# Reading a minibinder interface, substitution by substitution

The surface this binder covers is a short helix with charged and aromatic side chains, flanked by loops and the edge of a strand. It belongs to a flavin reductase like domain-containing protein from Methanobacteriaceae. All structures and outcomes here are computed, and none comes from an assay.

Target sequence: MKIDVDDSNWIRPMPNAIISCRSKDGHDNALAIGFISNIATDPLMIMVAIRPSRYSHEIIKETKNFVVNLPTKDFKREFDYLGSVSGYDEDKLTSINTTDADVINAPILTDCPINYECSLIDVYSPGSHDLFIGKVEKVHCDDKYLTKEKSVNWEKIDLL

Starting binder, 87 residues: GYERFKKYSDEVLRFAHSAVWKWYASGEEPKTKEELLELVFEAEKEKLPDELKEEAYALLEDLVEEFADEDDVDAEEFHENVFWLFN

In silico complex, binder last:
């Protein structure tokens, strides 16, 4: 027998991701999110949802670049920090390992085993979050998580 | 949800979100709603201008009322509720 429940019951499983970006002034920022999805193939496109109030929203709309970083469970404390503290108030990446992306101008979080370099192609504003549509330019994966065929071995990664 | 909290200023909203995380990161385990409220407010109150402290305390009272149980404060549950409220 089914009963009604309220709309605070979001769809599960809910993936966890960290979006990183770099402002025109060279300030790096990152933001934890849960509203993310694959939305197209050939080319691969990813949607990430960001509230307009967040610093990363302003950066990405202006620069058209971002990286999607997939954290592991042992990065939970950093995920919570990056989702809780505002980049308007402090430089959040000073204590987090980063490297420059290869194709786009943004930081990659090196402690996250998988990273997607994205170019922004559109933004849609349906409600509480703006949906950033990114074309994936390059995918990184730590070599210890690859199959013999050089595909991602998702079962080996203890994703958050 | 979030609409109820939009009456608070952006600076106070950012303070509350950061303060909840700072308290949670400290590992301090309150027993009651009142202890939770005080621990969270004290976590970063020195970063607030004095004129915003009353508004910030009121917001934290609303968050505690919304997301904490009277008799059994679950630190992880409270943090997670606030985290996803603001994200």
């Amino acid at each position: 027998m089914k009963i009604d429940v309220d709309d605070s019951n979001w769809i599960r499983p809910m993936p966890n991701a960290i979006i990183s970006c770099r402002s025109k002034d060279g300030h790096d920022n990152a933001l934890a999110i849960g509203f993310i999805s694959n939305i197209a193939t050939d080319p691969l496109m990813i949607m990430v949802a960001i509230r307009p109030s967040r610093y990363s929203h302003e950066i990405i709309k202006e620069t058209k670049n971002f990286v999607v970083n997939l954290p592991t469970k042992d990065f939970k404390r950093e995920f919570d920090y990056l989702g809780s503290v505002s980049g308007y108030d402090e430089d959040k990446l000073t204590s987090i390992n980063t490297t420059d992306a290869d194709v786009i101008n943004a930081p990659i979080l090196t402690d996250c085993p998988i990273n997607y370099e994205c170019s922004l192609i559109d933004v849609y504003s349906p409600g509480s979050h703006d949906l950033f549509i990114g074309k994936v330019e390059k995918v990184h994966c730590d070599d210890k998580y690859l199959t013999k065929e050089k595909s991602v071995n998702w079962e080996k990664i203890d994703l958050l | 949800g979030y609409e109820r909290f939009k009456k608070y200023s952006d600076e106070v909203l950012r303070f509350a979100h950061s303060a909840v995380w700072k308290w949670y990161a400290s590992g301090e385990e309150p027993k009651t709603k009142e202890e939770l409220l005080e621990l969270v407010f004290e976590a970063e109150k020195e970063k607030l201008p004095d004129e915003l402290k009353e508004e910030a305390y009121a917001l934290l009272e609303d968050l505690v009322e919304e997301f904490a149980d009277e008799d059994d404060v679950d630190a992880e549950e409270f943090h997670e509720n606030v985290f996803w409220l603001f994200n």

The binder lays helices 2 and 5 against the target stretch from Lys76 to Glu90, while its tail reaches target Arg51 and Arg54. Each step modifies the running best and is compared with it.

## Step 1: p.Trp21Phe

Problem: What does a smaller ring do in helix 2?

Solution: Predicted binding is about the same, so the starting design stays. Phenylalanine loses target Val85 but still covers target Asp80, Tyr81 and Ser84, which apparently suffices.

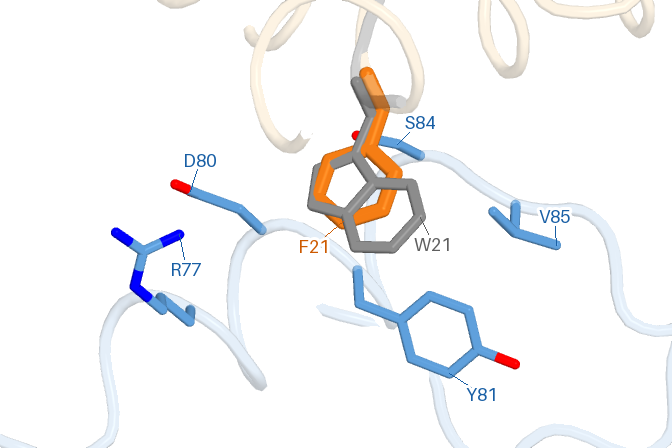
The p.Trp21Phe site, old side chain gray and new orange, with target Arg77, Asp80, Tyr81, Ser84 and Val85 in blue. In every panel, a dashed line is a polar contact in that particular model; the text counts only contacts that most of the models share.

## Step 2: p.Ala25Gly

Problem: How does glycine fare further along helix 2?

Solution: The variant is a poorer predicted binder and is dropped. The backbone hydrogen bond to target Arg77 disappears, as does binder His79's bond to target Asp80. Glycine's flexibility may loosen the helix.

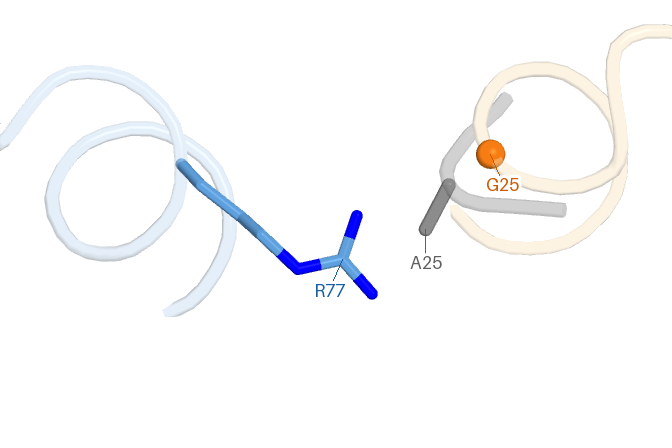
The p.Ala25Gly site with target Arg77.

## Step 3: p.His79Phe

Problem: What happens with a nonpolar ring in helix 5?

Solution: Predicted binding is stronger, making this the running best. Phenylalanine gives up histidine's hydrogen bond to target Asp80 but still rests against that residue. Perhaps a nonpolar ring is cheaper to bury, since it sheds water more easily.

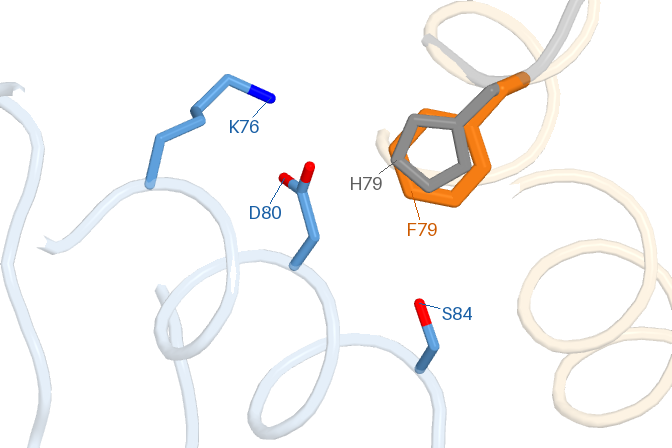
The p.His79Phe site with target Lys76, Asp80 and Ser84.

## Step 4: p.Trp21Phe

Problem: How does this substitution behave alongside binder Phe79?

Solution: The predicted effect is neutral, and tryptophan stays. Again, only target Val85 slips out of the ring's reach.

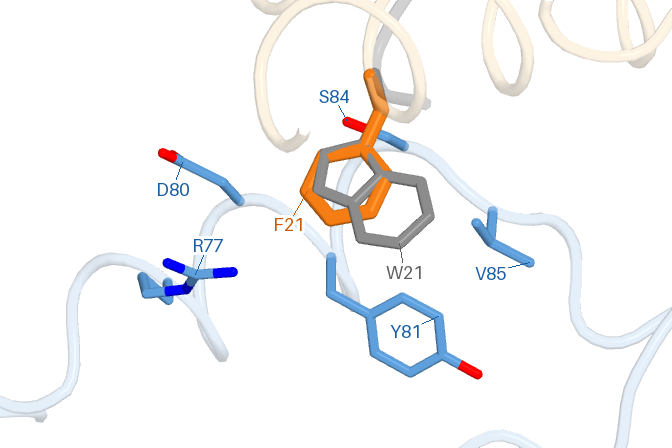
The p.Trp21Phe site with target Arg77, Asp80, Tyr81, Ser84 and Val85.

## Step 5: p.Phe86Asp

Problem: What does an acid do at the end of helix 5?

Solution: Predicted binding holds level, and the substitution is not kept. Aspartate retains the backbone hydrogen bond to target Arg51 and adds another, plus a salt bridge, to target Arg54. Meanwhile binder His17 lets go of target Gly83 and Ser84, possibly offsetting the gain.

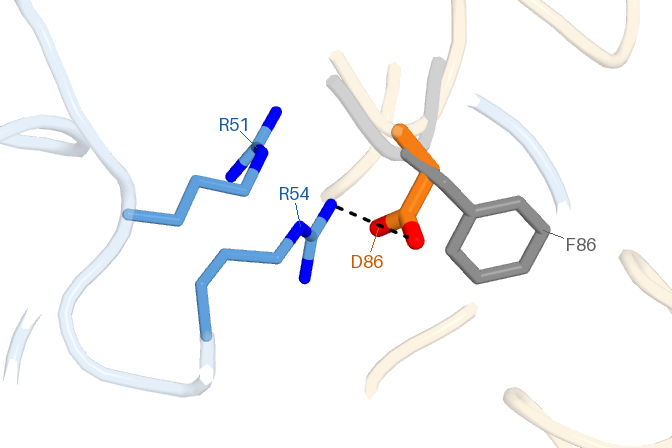
The p.Phe86Asp site with target Arg51 and Arg54.

## Step 6: p.Arg14Gln and p.Phe83Ala

Problem: What follows from shortening a side chain on each contacting helix?

Solution: The pair is computed to be unfavorable and is discarded. Gln14 trades the salt bridge with target Asp89 for hydrogen bonds to target Arg54 and the Ser84 backbone. Ala83 loses the ring's hold on target Phe79, Asp80 and Gly83, and the binder shifts position. This step cannot apportion the blame.

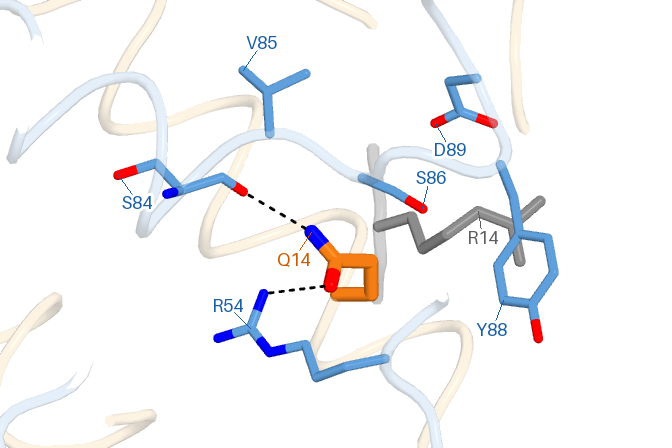
The p.Arg14Gln site with target Arg54, Ser84, Val85, Ser86, Tyr88 and Asp89.

## Step 7: p.Lys22Tyr

Problem: How does an aromatic replace lysine in helix 2?

Solution: This is a better predicted binder and becomes the running best. Lysine had no lasting contact, whereas tyrosine leans on target Val85 and hydrogen bonds to target Glu90. A ring with a polar tip seems suited to these mixed neighbors. Binder Trp21 also picks up target Arg77.

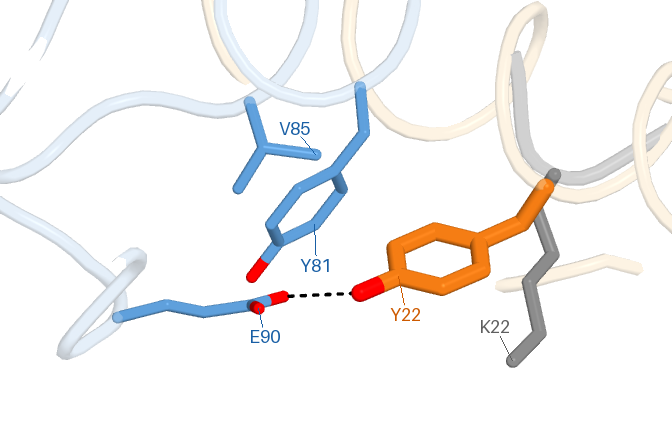
The p.Lys22Tyr site with target Tyr81, Val85 and Glu90.

## Step 8: p.Phe83Val

Problem: What does a branched hydrophobic side chain do here in helix 5?

Solution: Predicted binding is weaker, so phenylalanine stays. Valine only grazes target Ser84, leaving target Phe79, Asp80 and Gly83 behind. Having no side chain, that glycine probably leaves room that a ring fills better.

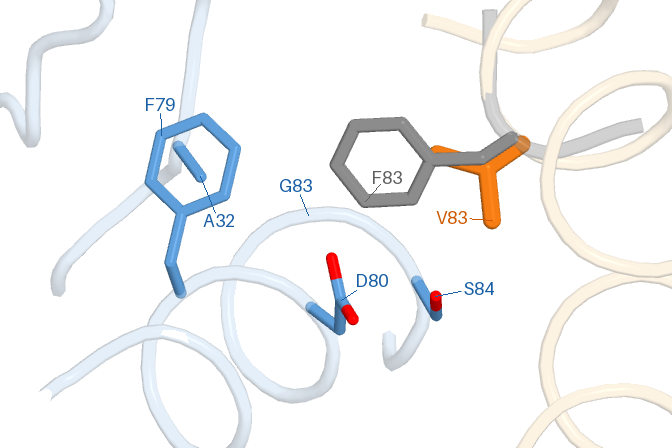
The p.Phe83Val site with target Ala32, Phe79, Asp80, Gly83 and Ser84.

## Step 9: p.Phe86Ile

Problem: How does isoleucine fare near the binder's tail?

Solution: The predicted effect is negligible, and the running best stands. The hydrogen bond to target Arg51 survives, as it comes from the backbone. Binder His17 loses target Gly83 and Ser84 without evident cost.

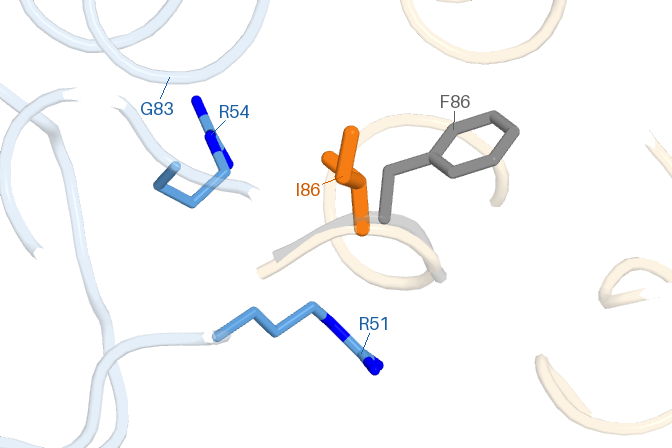
The p.Phe86Ile site with target Arg51, Arg54 and Gly83.

## Step 10: p.Trp21Tyr and p.Phe79Tyr

Problem: What do tyrosines do at these aromatic positions?

Solution: The predicted effect is negative, and neither is kept. Tyr21 loses target Arg77, while Tyr79 adds a hydrogen bond to target Asp80. Histidine made such a bond too and trailed phenylalanine, hinting that polarity is unhelpful there, though neither substitution is isolated.

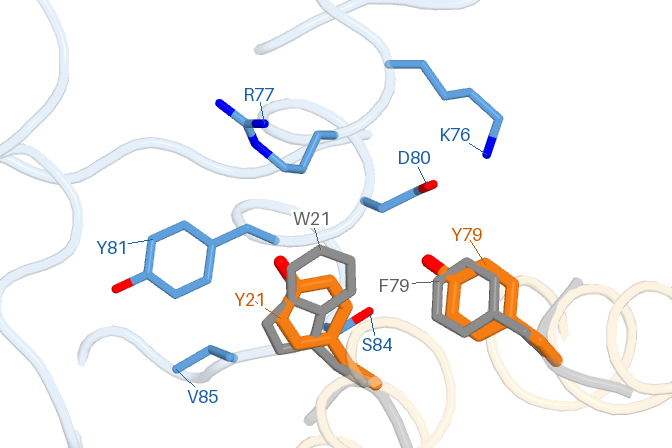
The p.Trp21Tyr and p.Phe79Tyr sites with target Lys76, Arg77, Asp80, Tyr81, Ser84 and Val85.

## Step 11: p.Arg14Gln

Problem: What does this helix 2 substitution do alone?

Solution: Predicted binding is essentially unchanged, and arginine stays. Glutamine forfeits the salt bridge to target Asp89, still touches target Ser86 and bonds to the target Ser84 backbone. The bridge looks dispensable, which points to p.Phe83Ala as the likelier problem in step 6.

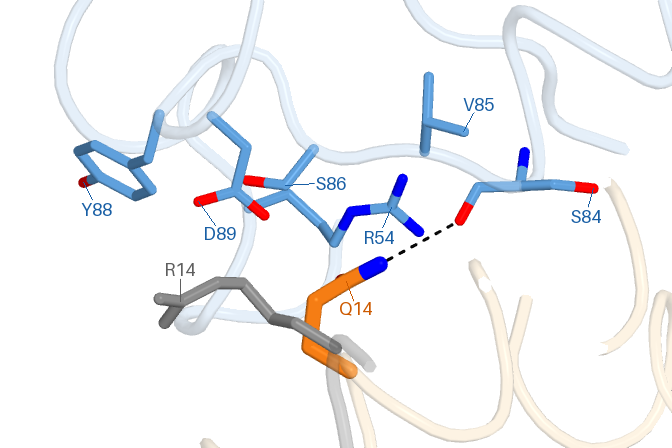
The p.Arg14Gln site with target Arg54, Ser84, Val85, Ser86, Tyr88 and Asp89.

## Step 12: p.Ala25Asp and p.Glu80Arg

Problem: What comes of adding an acid to helix 2 and reversing a charge in helix 5?

Solution: The pair is computed to be favorable and becomes the running best. Asp25 forms a salt bridge with target Arg77, which alanine by now only brushed. Binder Arg80 turns repulsion from target Asp80 into a salt bridge. It now faces a like charge in target Lys76, but binder Glu76 takes over that pairing. Better charge matching plausibly explains the gain, though neither substitution can claim it alone.

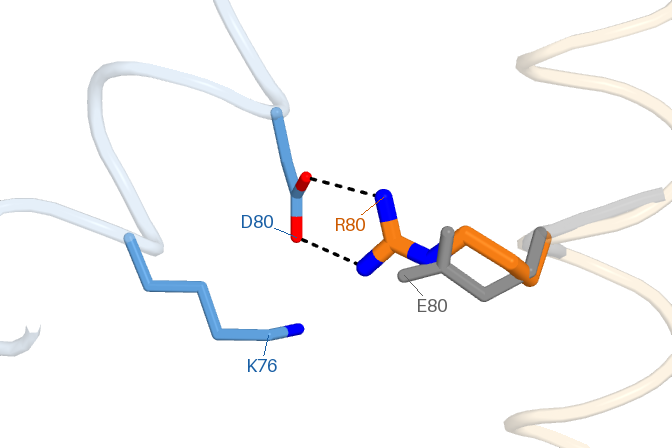
The p.Glu80Arg site with target Lys76 and Asp80.

## Step 13: p.Trp21Phe

Problem: How does the smaller ring fare amid the new charges?

Solution: Predicted binding is again comparable, and tryptophan remains. Phenylalanine misses target Arg77 and Val85 but keeps the central patch of target Asp80, Tyr81 and Ser84.

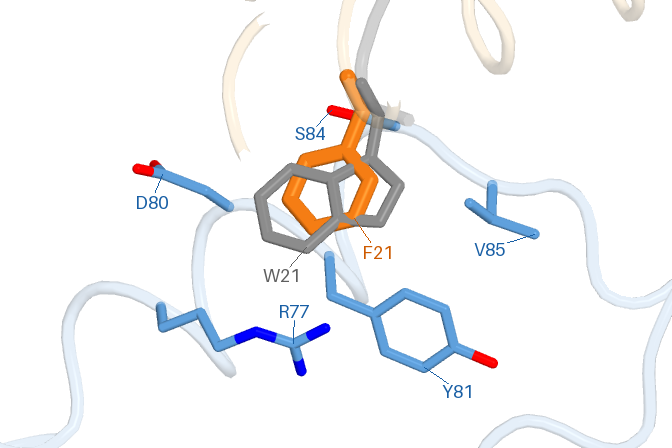
The p.Trp21Phe site with target Arg77, Asp80, Tyr81, Ser84 and Val85.

## Step 14: p.Phe83Gln

Problem: What does a polar amide do at this helix 5 position?

Solution: The result is a poorer predicted binder and is set aside. Glutamine exchanges the ring's packing for a hydrogen bond to target Ser84. Neighboring binder Trp84 also loses target Ile33, Gly34 and Phe79, suggesting that the phenylalanine helps seat it.

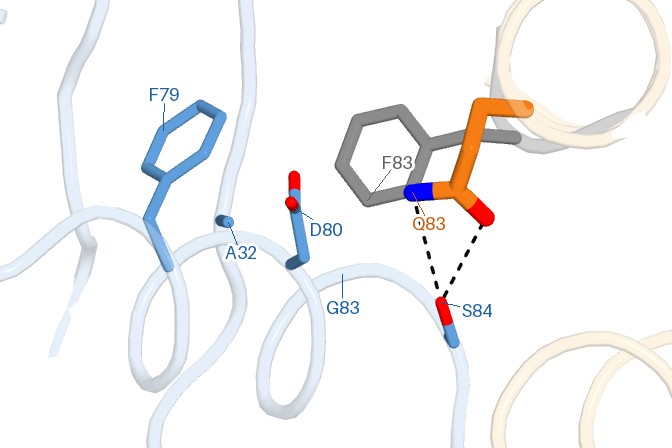
The p.Phe83Gln site with target Ala32, Phe79, Asp80, Gly83 and Ser84.

## Step 15: p.Leu85Ile

Problem: What does swapping leucine for its isomer do in helix 5?

Solution: The predicted effect is neutral, so leucine stays. Both reach target Arg51 through the backbone, which probably makes side chain shape secondary.

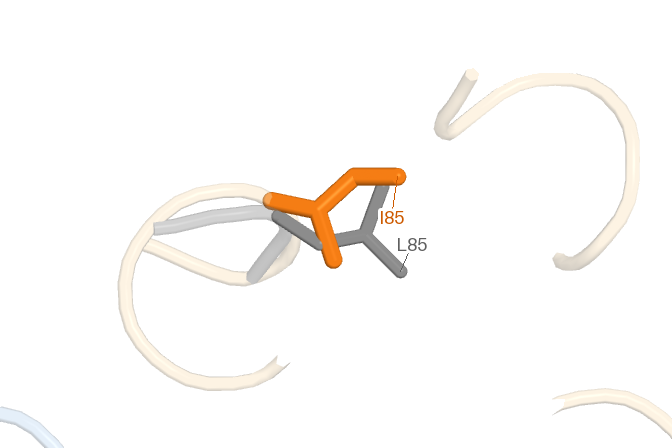
The p.Leu85Ile site, with no target residue close enough to draw.

## Step 16: p.His17Arg and p.Trp21Tyr

Problem: How do these helix 2 substitutions act together?

Solution: Predicted binding is much as before, and neither is adopted. Arg17 loses histidine's hydrogen bonds to the backbone of target Gly83 and Ser84, and lies against the like-charged target Arg54. Tyr21 loses target Arg77 and Val85. The contacts do not explain why this is tolerated.

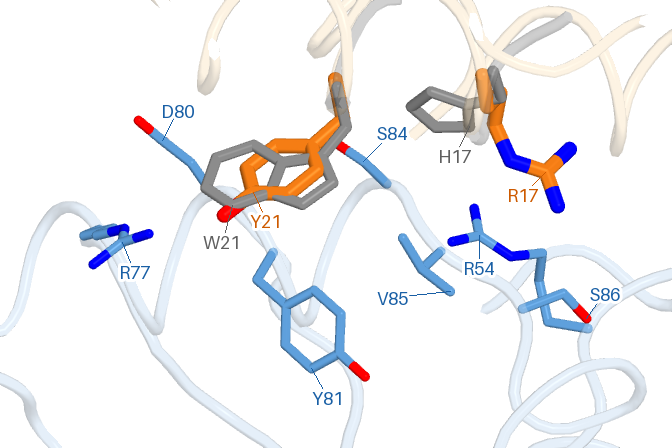
The p.His17Arg and p.Trp21Tyr sites with target Arg54, Arg77, Asp80, Tyr81, Ser84, Val85 and Ser86.

## What this target wants

The best design comes from step 12 and carries p.Lys22Tyr, p.Ala25Asp, p.His79Phe and p.Glu80Arg. It is a far better predicted binder than the start, with a confidently modelled interface.

Final binder: GYERFKKYSDEVLRFAHSAVWYWYDSGEEPKTKEELLELVFEAEKEKLPDELKEEAYALLEDLVEEFADEDDVDAEEFFRNVFWLFN

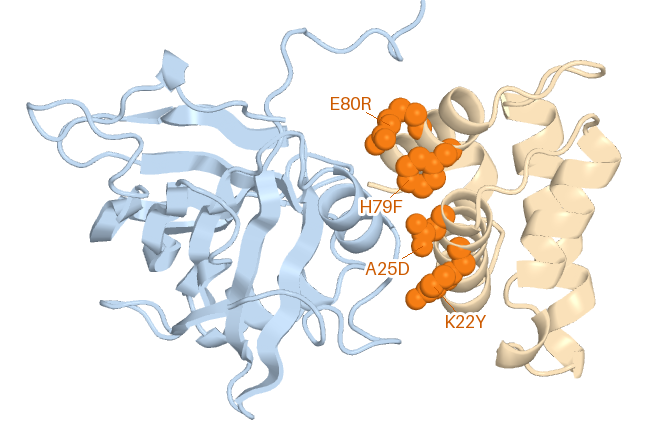
The final complex, target pale blue and binder pale orange, with side chains that differ from the start as orange spheres.

The predictions favor aromatic rings along the target helix. Binder position 83 wants phenylalanine over target Phe79, Asp80 and Gly83. Beside it, binder Trp84 contacts target Trp10, Met14, Ile33, Gly34 and Phe79, though it was never varied. Binder position 79 prefers phenylalanine, position 21 accepts tryptophan or phenylalanine, and position 22 benefits from tyrosine reaching target Val85 and Glu90.

They also favor matched charges, with binder Asp25 and Arg80, tested only together, facing target Arg77 and Asp80. Binder positions 14, 85 and 86 tolerate the replacements tried, the latter two holding target Arg51 through their backbone.

The models argue against glycine at binder position 25, against small or polar side chains at position 83, and against giving up ring packing just to gain a hydrogen bond.